Q: Which surface of the target does this binder cover?

A: The target is the hypervirulence associated protein TUDOR domain-containing protein from Penicillium, possibly just one domain of it. The binder covers a patch of strands and loops that is largely polar and rich in acidic side chains.

Q: The target sequence is: MSDNEVTDKHGNVINYGDYVSTKIRGGTHEGRVEEVITDLQRAEEVGVKNPPKIRFENKDGKMVAHNPGTLEVDETE

The starting design, a 90-residue minibinder, is: SLIAEILRRLGSPEAIARFILKVMAGLSKEERKRLSREIARAFVELGFSKSSINEMLKYAMKEAKSEEEFEKARKALRRAYKAVRAAEAQ

A model of the two together, with the target as the first chain:
């Protein structure tokens, strides 16, 4: 199956370009999804463990990766 | 529908992403909501796949002229994704 969907903590699908956030020690990581990693080979290429992972650029400019289930997708419309 | 015929003629994820970027940029919030619902129905009607919508999102992000322009198109594409996903699940 080529549809490797992942969902946030509330069951919302996480798509490329979604704005996501999660609480971390001492603050929040948040940013726009740049990659949904579900493949082991791709995970090795980017240096993340235990896919699936969601990669995004945090506000401080650093790329971070988080488990989908720890994230919250911004659904405001 | 008219939207479905436009999308059919465009034919590719890249062309559709450009179309959505262009039309959403010129609309008010209320107009974008209405058109987004029409686009979502058309995506279901035409049988677009979830993977093609993900391609459209990538093209839209690459080609958008601003964060605001991308956000308008992204919301429309996310609505379409949810509609296609729901249709596949019954």
């Amino acid at each position: 199956m080529s549809d490797n969907e992942v969902t946030d903590k509330h069951g919302n699908v996480i798509n490329y370009g979604d704005y996501v956030s999660t609480k971390i020690r001492g603050g929040t990581h948040e940013g726009r999804v740049e990659e949904v990693i579900t493949d082991l080979q791709r995970a090795e290429e980017v240096g993340v463990k235990n896919p699936p992972k969601i990669r995004f650029e945090n506000k401080d400019g650093k790329m971070v990766a988080h488990n989908p289930g720890t994230l919250e997708v911004d659904e405001t419309e | 529908s008219l939207i479905a015929e436009i999308l059919r003629r465009l034919g590719s994820p890249e062309a559709i992403a450009r179309f959505i970027l262009k039309v959403m940029a010129g609309l008010s919030k209320e107009e974008r909501k209405r058109l987004s619902r029409e686009i979502a129905r058309a995506f279901v009607e035409l049988g677009f796949s979830k993977s093609s919508i993900n391609e459209m999102l990538k093209y839209a992000m690459k080609e958008a002229k601003s964060e605001e322009e991308f956000e308008k198109a992204r919301k429309a594409l996310r609505r379409a994704y949810k509609a296609v996903r729901a249709a596949e699940a019954q």

How do they meet, and how are mutations judged?

A: The binder's helix 4 lies against the target's Asp3, Glu5, Asn15 and Tyr16 and reaches Arg32. Its helix 5 runs across the target's strand residues Gly17, Asp18 and Arg32 and loop residues including Glu5, Val13, Asn15, Glu75 and Glu77. All structures and binding effects here are computed by a model, not measured. Each step mutates the binder and is compared with the parent sequence, the best design so far.

Q: What does R78L, in helix 5, do?

A: It ranks far worse. The binder's Arg78 forms hydrogen bonds to the target's Val13 backbone and Asn15, and salt bridges to its Asp18 and Glu75. With leucine, the model cannot place the binder reliably. A hydrocarbon side chain offers neither charge nor hydrogen bond donors, which probably explains the loss.

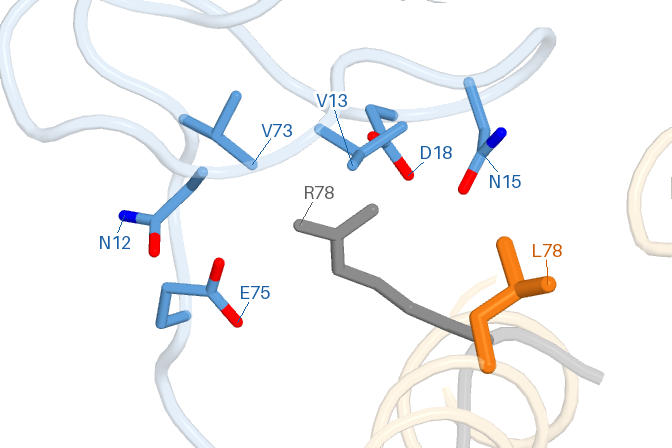
R78L laid onto the earlier design's pose, with the old side chain gray, the new one orange and the target's Val13, Asn15, Asp18 and Glu75 blue. Throughout, dashed lines are the polar contacts of just the one model drawn; the text follows the consensus of the predictions, so the two can differ.

Q: What about E67T with Y81Q, both in helix 5?

A: The pair ranks far worse, and its binding mode is uncertain. In the parent, Glu67 pairs with the target's Arg32, while Tyr81 hydrogen bonds to the target's Glu5 and rests against Glu5, Val13 and Asn15. Threonine lacks the charge and glutamine the broad ring, so either could contribute.

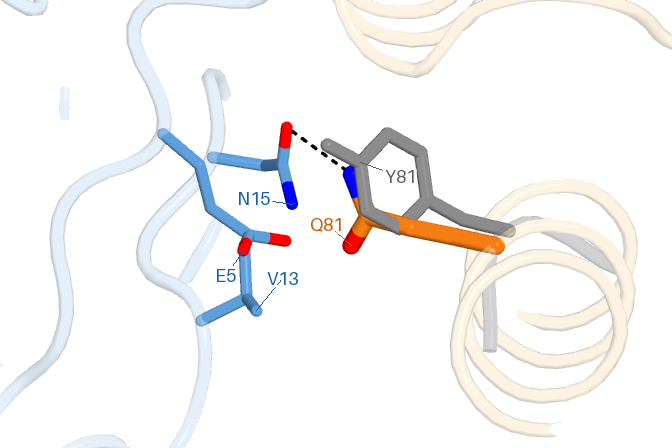
Y81Q beside the target's Glu5, Val13 and Asn15.

Q: And E67D, F70N and R78Y together?

A: These also rank far worse, with no dependable placement. The binder's Phe70 normally covers the target's Gly17 and Arg32, a surface asparagine is small for. Tyrosine cannot reproduce Arg78's salt bridges, and aspartate shortens the reach toward the target's Arg32. Their separate effects are unknown.

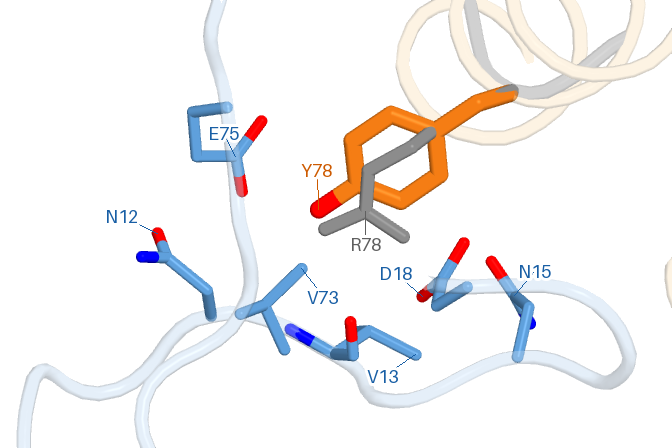
R78Y laid onto the earlier design's pose, near the target's Val13, Asn15, Asp18 and Glu75.

Q: How do K50P and S51E in helix 4 fare with Y81I?

A: They rank far worse, and the model settles on no clear complex. Proline removes Lys50's salt bridges to the target's Asp3 and Glu5 and may distort the helix. Ser51 has no lasting contact, but glutamate adds negative charge to a binder facing an acidic patch. Isoleucine lacks Tyr81's ring and hydroxyl.

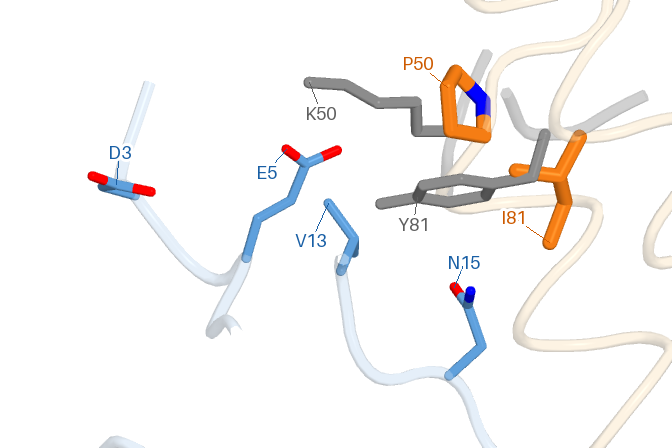
Y81I and K50P with the target's Asp3, Glu5, Val13 and Asn15.

Q: What happens with K29Y in helix 3, plus E67D and L77I in helix 5?

A: This combination ranks better and becomes the parent sequence. Binder residue 29 only grazes the target's Glu77 before and after, and binder residue 77 stays out of contact. Asp67 gives up the salt bridge to the target's Arg32, and Lys50 no longer rests against the target's Asp3. The binder's Glu88 also stops crowding that like-charged Asp3, which may help, but the contacts do not clearly explain the gain.

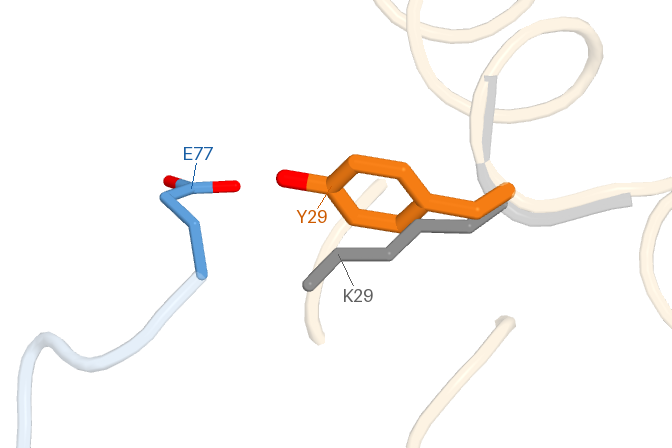
K29Y near the target's Glu77.

Q: Next is F48I, in a loop, with R78K.

A: The design ranks better, and both mutations carry forward. Lys78 keeps the hydrogen bonds to the target's Val13 backbone and Asn15 and the salt bridge to Asp18. It loses the bridge to Glu75, and now lies against Asn15 rather than Asp18. Lysine thus seems to supply the chemistry this site needs, though the gain could come from binder residue 48, which contacts the target in neither form.

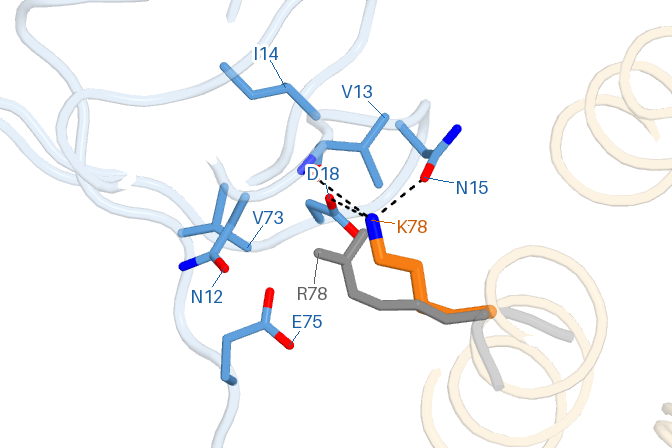
R78K among the target's Val13, Asn15, Asp18 and Glu75.

Q: What do R74L and Y81R do in helix 5?

A: They rank far worse, leaving the binder's position unresolved. Arg74 lies over the target's Gly17 and pairs with its Asp18, a pairing leucine cannot make. Arginine at binder position 81 might suit the target's Glu5 in charge, but it is probably a poor substitute for a ring against Val13 and Asn15.

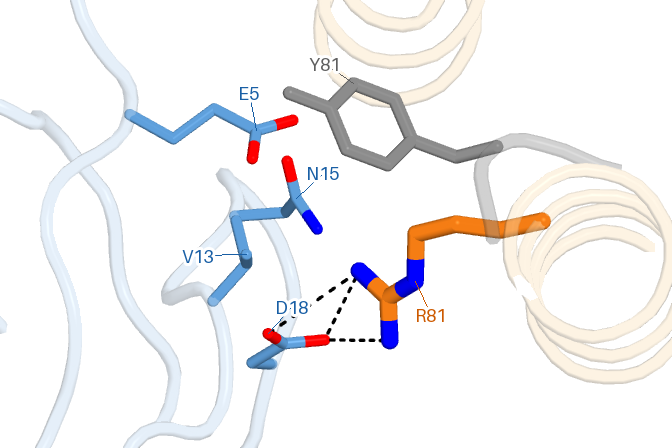
Y81R with the target's Glu5, Val13, Asn15 and Asp18.

Q: How about K58Y in helix 4 with R74W?

A: That variant ranks far worse. Tyr58 still touches the target's Tyr16 but loses the hydrogen bond Lys58 makes to it. Trp74 covers the target's Gly17 and Asp18 and bonds to the Tyr16 backbone, yet the Asp18 salt bridge is gone. The binder's Lys75, Lys78 and Tyr81 also shed contacts, suggesting that the bulky rings disturb the wider fit.

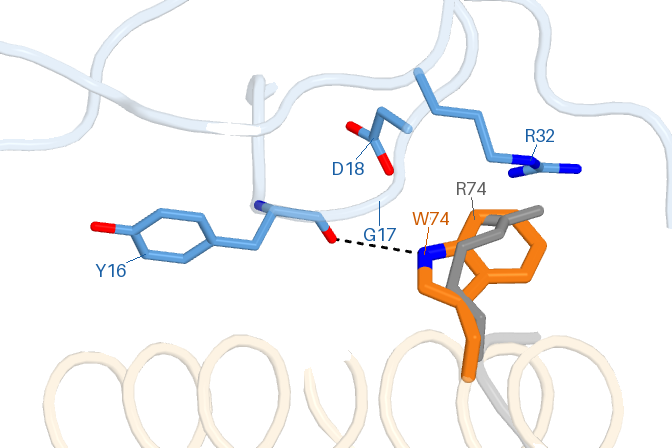
R74W beside the target's Tyr16, Gly17, Asp18 and Arg32.

Q: What follows from Y29F, K78R and R85K?

A: Together they rank far worse. Phe29 brushes the target's Glu77 as tyrosine does, and Arg78 regains the bridge to the target's Glu75. Lys85, in helix 5, keeps the salt bridge to the target's Glu5 but loses arginine's close fit against Glu5 and Val13. Both Arg78 and Tyr81 also stop lying against the target's Asn15. Looser packing on these loops may be the cost.

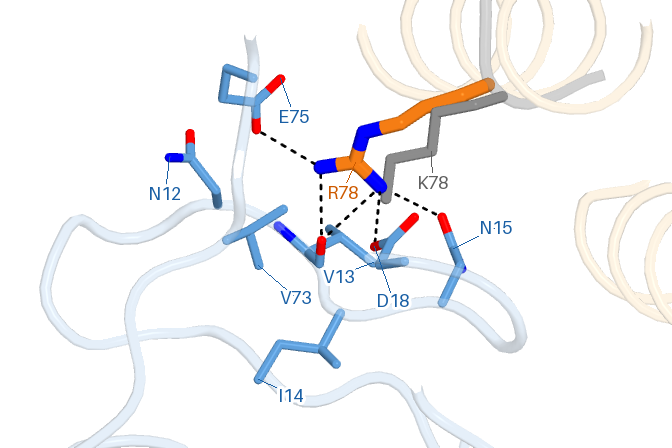
K78R with the target's Val13, Asn15, Asp18 and Glu75.

Q: And R74Y with its neighbor K75L?

A: This one ranks worse. Tyr74 lies against the target's Gly17 and Asp18, with a hydrogen bond to Asp18 replacing the salt bridge. Leu75 only skims the target's Glu77, losing lysine's hydrogen bond to that backbone, and Tyr81 loosens against the target's Glu5. Lys50 regains a bridge to the target's Asp3, but Glu88 is again near that like charge. Removing positive charges from this face is a plausible cause.

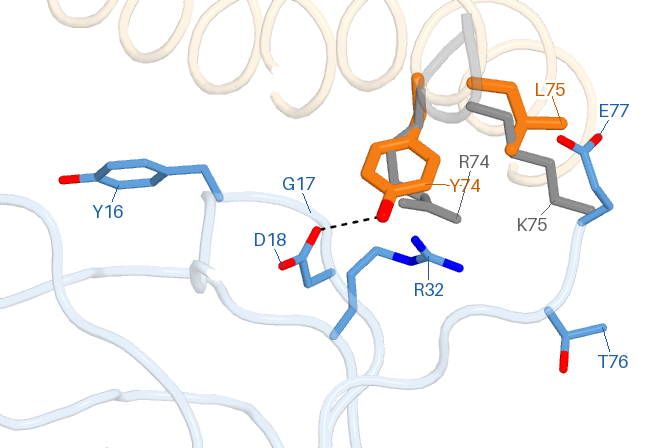
R74Y and K75L near the target's Gly17, Asp18, Arg32 and Glu77.

Q: What does L21V do alone, in helix 2?

A: It ranks better and enters the parent sequence. Neither leucine nor valine holds a contact with the target, so the interface offers no explanation. The smaller side chain might change how the binder's helices settle together.

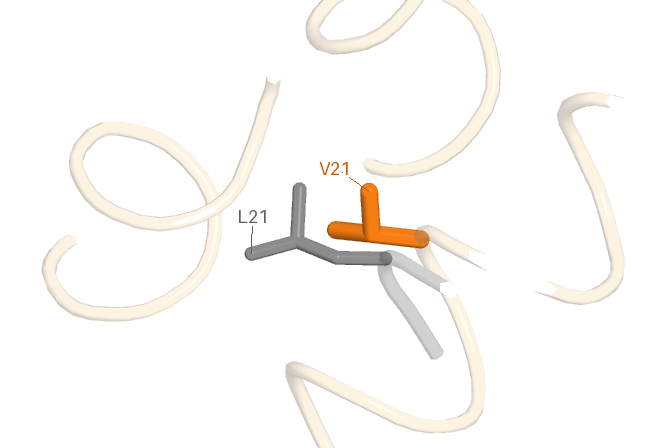
L21V, with no target residue close enough to be drawn.

Q: And K58Q alone?

A: It ranks about the same, so the parent stays. Glutamine rests against the target's Tyr16 as lysine does, although the binder's Glu71 loses its packing against the target's Arg32. A positive charge appears dispensable at binder position 58.

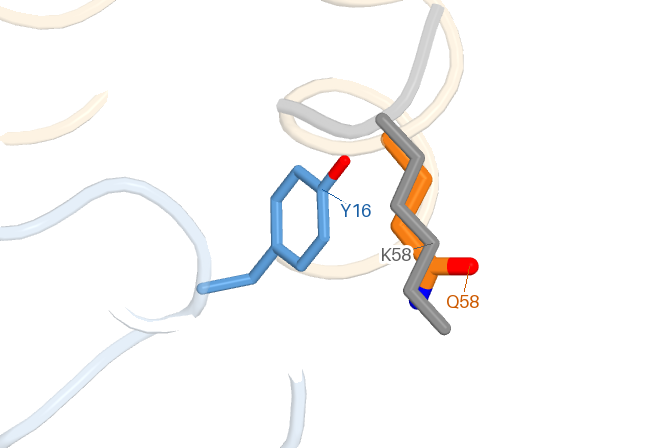
K58Q beside the target's Tyr16.

Q: What about M61Y in helix 4, with K75H and Y81I?

A: The result ranks far worse. Tyr61 keeps methionine's contact with the target's Tyr16, and His75 stays against the target's Glu77. Ile81, however, loses tyrosine's hold on the target's Glu5, Val13 and Asn15. The binder's Asn54 and Leu57 gain contacts with Tyr16, but Lys50 and Lys82 lose their bridges to the target's Glu5 and Glu75. The missing Tyr81 is the likeliest cause, though it is not isolated.

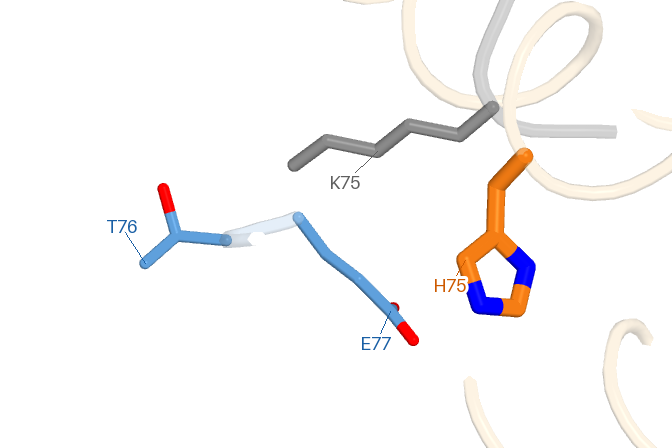
K75H next to the target's Thr76 and Glu77.

Q: How does K58N fare with D67E?

A: It ranks worse. Asn58 still meets the target's Tyr16, and Glu67 restores the salt bridge to the target's Arg32, while Glu71 stops resting against that arginine. Asparagine may be too short to cover Tyr16 well, but the contacts leave the cause open.

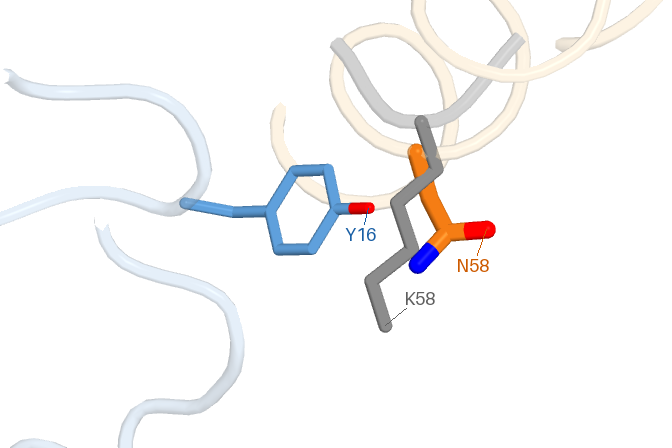
K58N beside the target's Tyr16.

Q: What of K78R, K82I and R85K, all in helix 5?

A: The set ranks worse. Arg78 gains a bridge to the target's Glu75 as Ile82 loses one, and both Arg78 and the binder's Asn54 lose hydrogen bonds to the target's Asn15. Lys85 holds the target's Glu5 but no longer reaches Val13, and Lys50 loosens against Glu5. Weaker engagement of Asn15 and Val13 may be responsible. Since K78R again comes with R85K, their effects remain entangled.

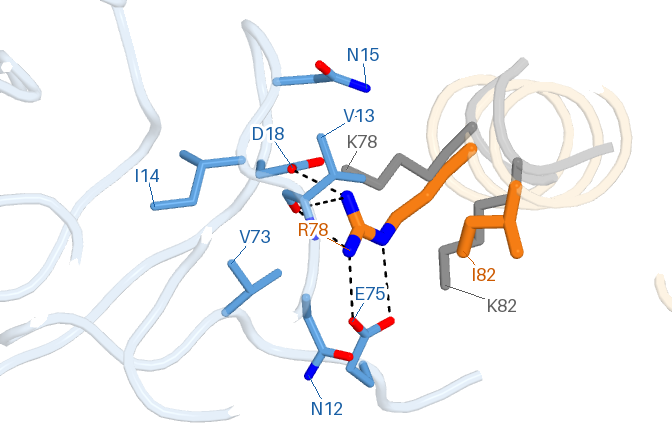
K78R and K82I with the target's Val13, Asn15, Asp18 and Glu75.

Q: And D67E, F70N and E71Q, in the same helix?

A: They rank far worse. Glu67 pairs with the target's Arg32, but Asn70 and Gln71 make only glancing contact with it. Phe70's cover over the target's Gly17 and Arg32 disappears, as does Glu71's salt bridge. Arg74 gains a hydrogen bond to the target's Tyr16 backbone, while Tyr81 slips off Asn15. The new bonds apparently cannot replace a ring and an acid fitted around Arg32.

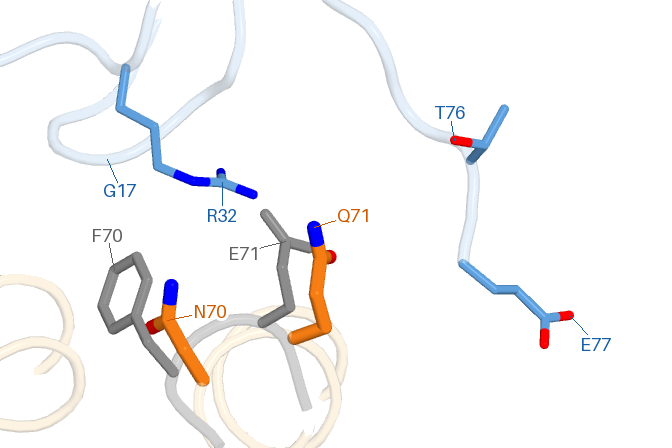
E71Q and F70N near the target's Gly17, Arg32 and Glu77.

Q: What does K58R do with D67E?

A: The ranking is essentially unchanged, and the parent is kept. Arg58 lies against the target's Tyr16, Glu67 bridges to the target's Arg32, and Glu71 loses its packing there. This variant differs from the K58N one only at binder position 58, which suggests that a long side chain suits Tyr16.

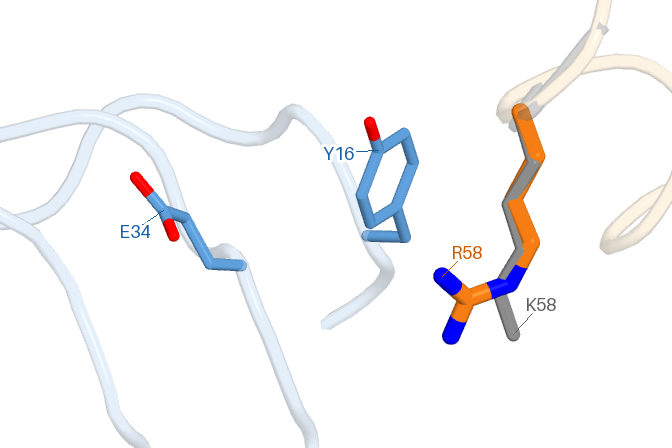
K58R with the target's Tyr16 and Glu34.

Q: How about F70W, K75R and Y81K?

A: This variant ranks far worse and has no trustworthy predicted arrangement. Tryptophan enlarges the ring over the target's Gly17 and Arg32, and arginine keeps the positive charge beside the target's Glu77. Lysine removes Tyr81's ring from the target's Glu5, Val13 and Asn15. That loss fits the other replacements of Tyr81, though tryptophan's bulk could also matter.

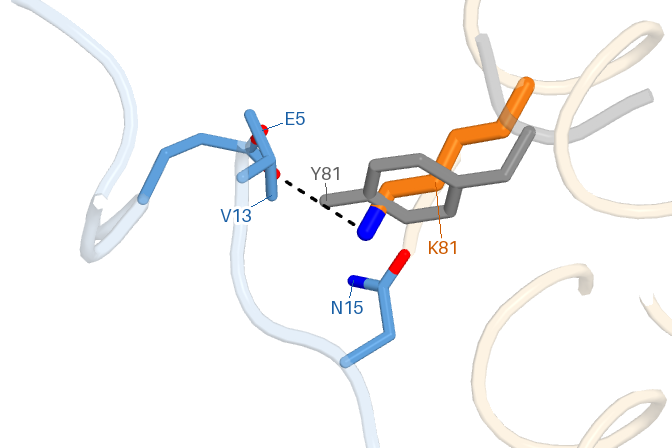
Y81K beside the target's Glu5, Val13 and Asn15.

Q: Which design is best overall?

A: The one carrying L21V, K29Y, F48I, E67D, L77I and R78K. It ranks far better than the start and has a confidently predicted interface, although whether it really binds is unknown.

Its sequence is: SLIAEILRRLGSPEAIARFIVKVMAGLSYEERKRLSREIARAFVELGISKSSINEMLKYAMKEAKSDEEFEKARKAIKRAYKAVRAAEAQ

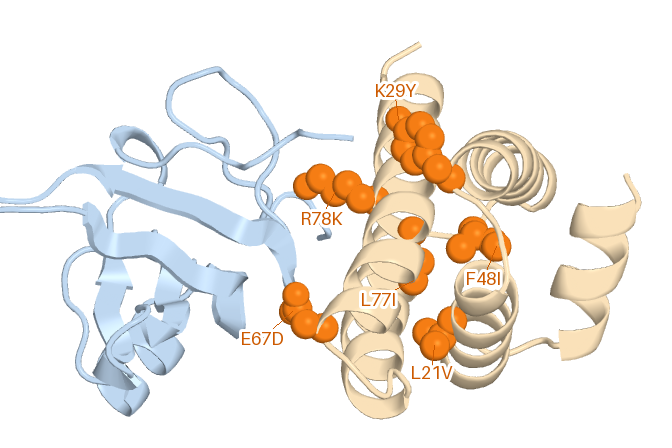
The whole final complex, with the target pale blue, the binder pale orange and the side chains that differ from the start as orange spheres.

Q: What does this target want from a binder?

A: The predictions favor a helix 5 that combines positive charges with aromatic rings. Binder position 78 needs a positive hydrogen bond donor for the target's Val13 backbone, Asn15 and Asp18, and the best design uses lysine. Tyr81 spans the target's Glu5, Val13 and Asn15, and every variant replacing it ranks far worse, though always alongside other mutations. With the same caveat, the predictions favor Arg74 at the target's Asp18, Arg85 at its Glu5 and Val13, and Phe70 and Glu71 around its Arg32. The binder's Lys50, Lys75 and Lys82 meet the acidic rim, while Asn54 and Leu57 engage the target's Asn15.

Binder position 58 accepts long polar side chains against the target's Tyr16, next to Met61, and a salt bridge from position 67 looks optional. Small changes away from the interface, such as L21V, can also improve predicted binding. The predictions argue against swapping the charges at 74 and 78 for hydrophobic or aromatic side chains, and against giving up the rings at 70 and 81.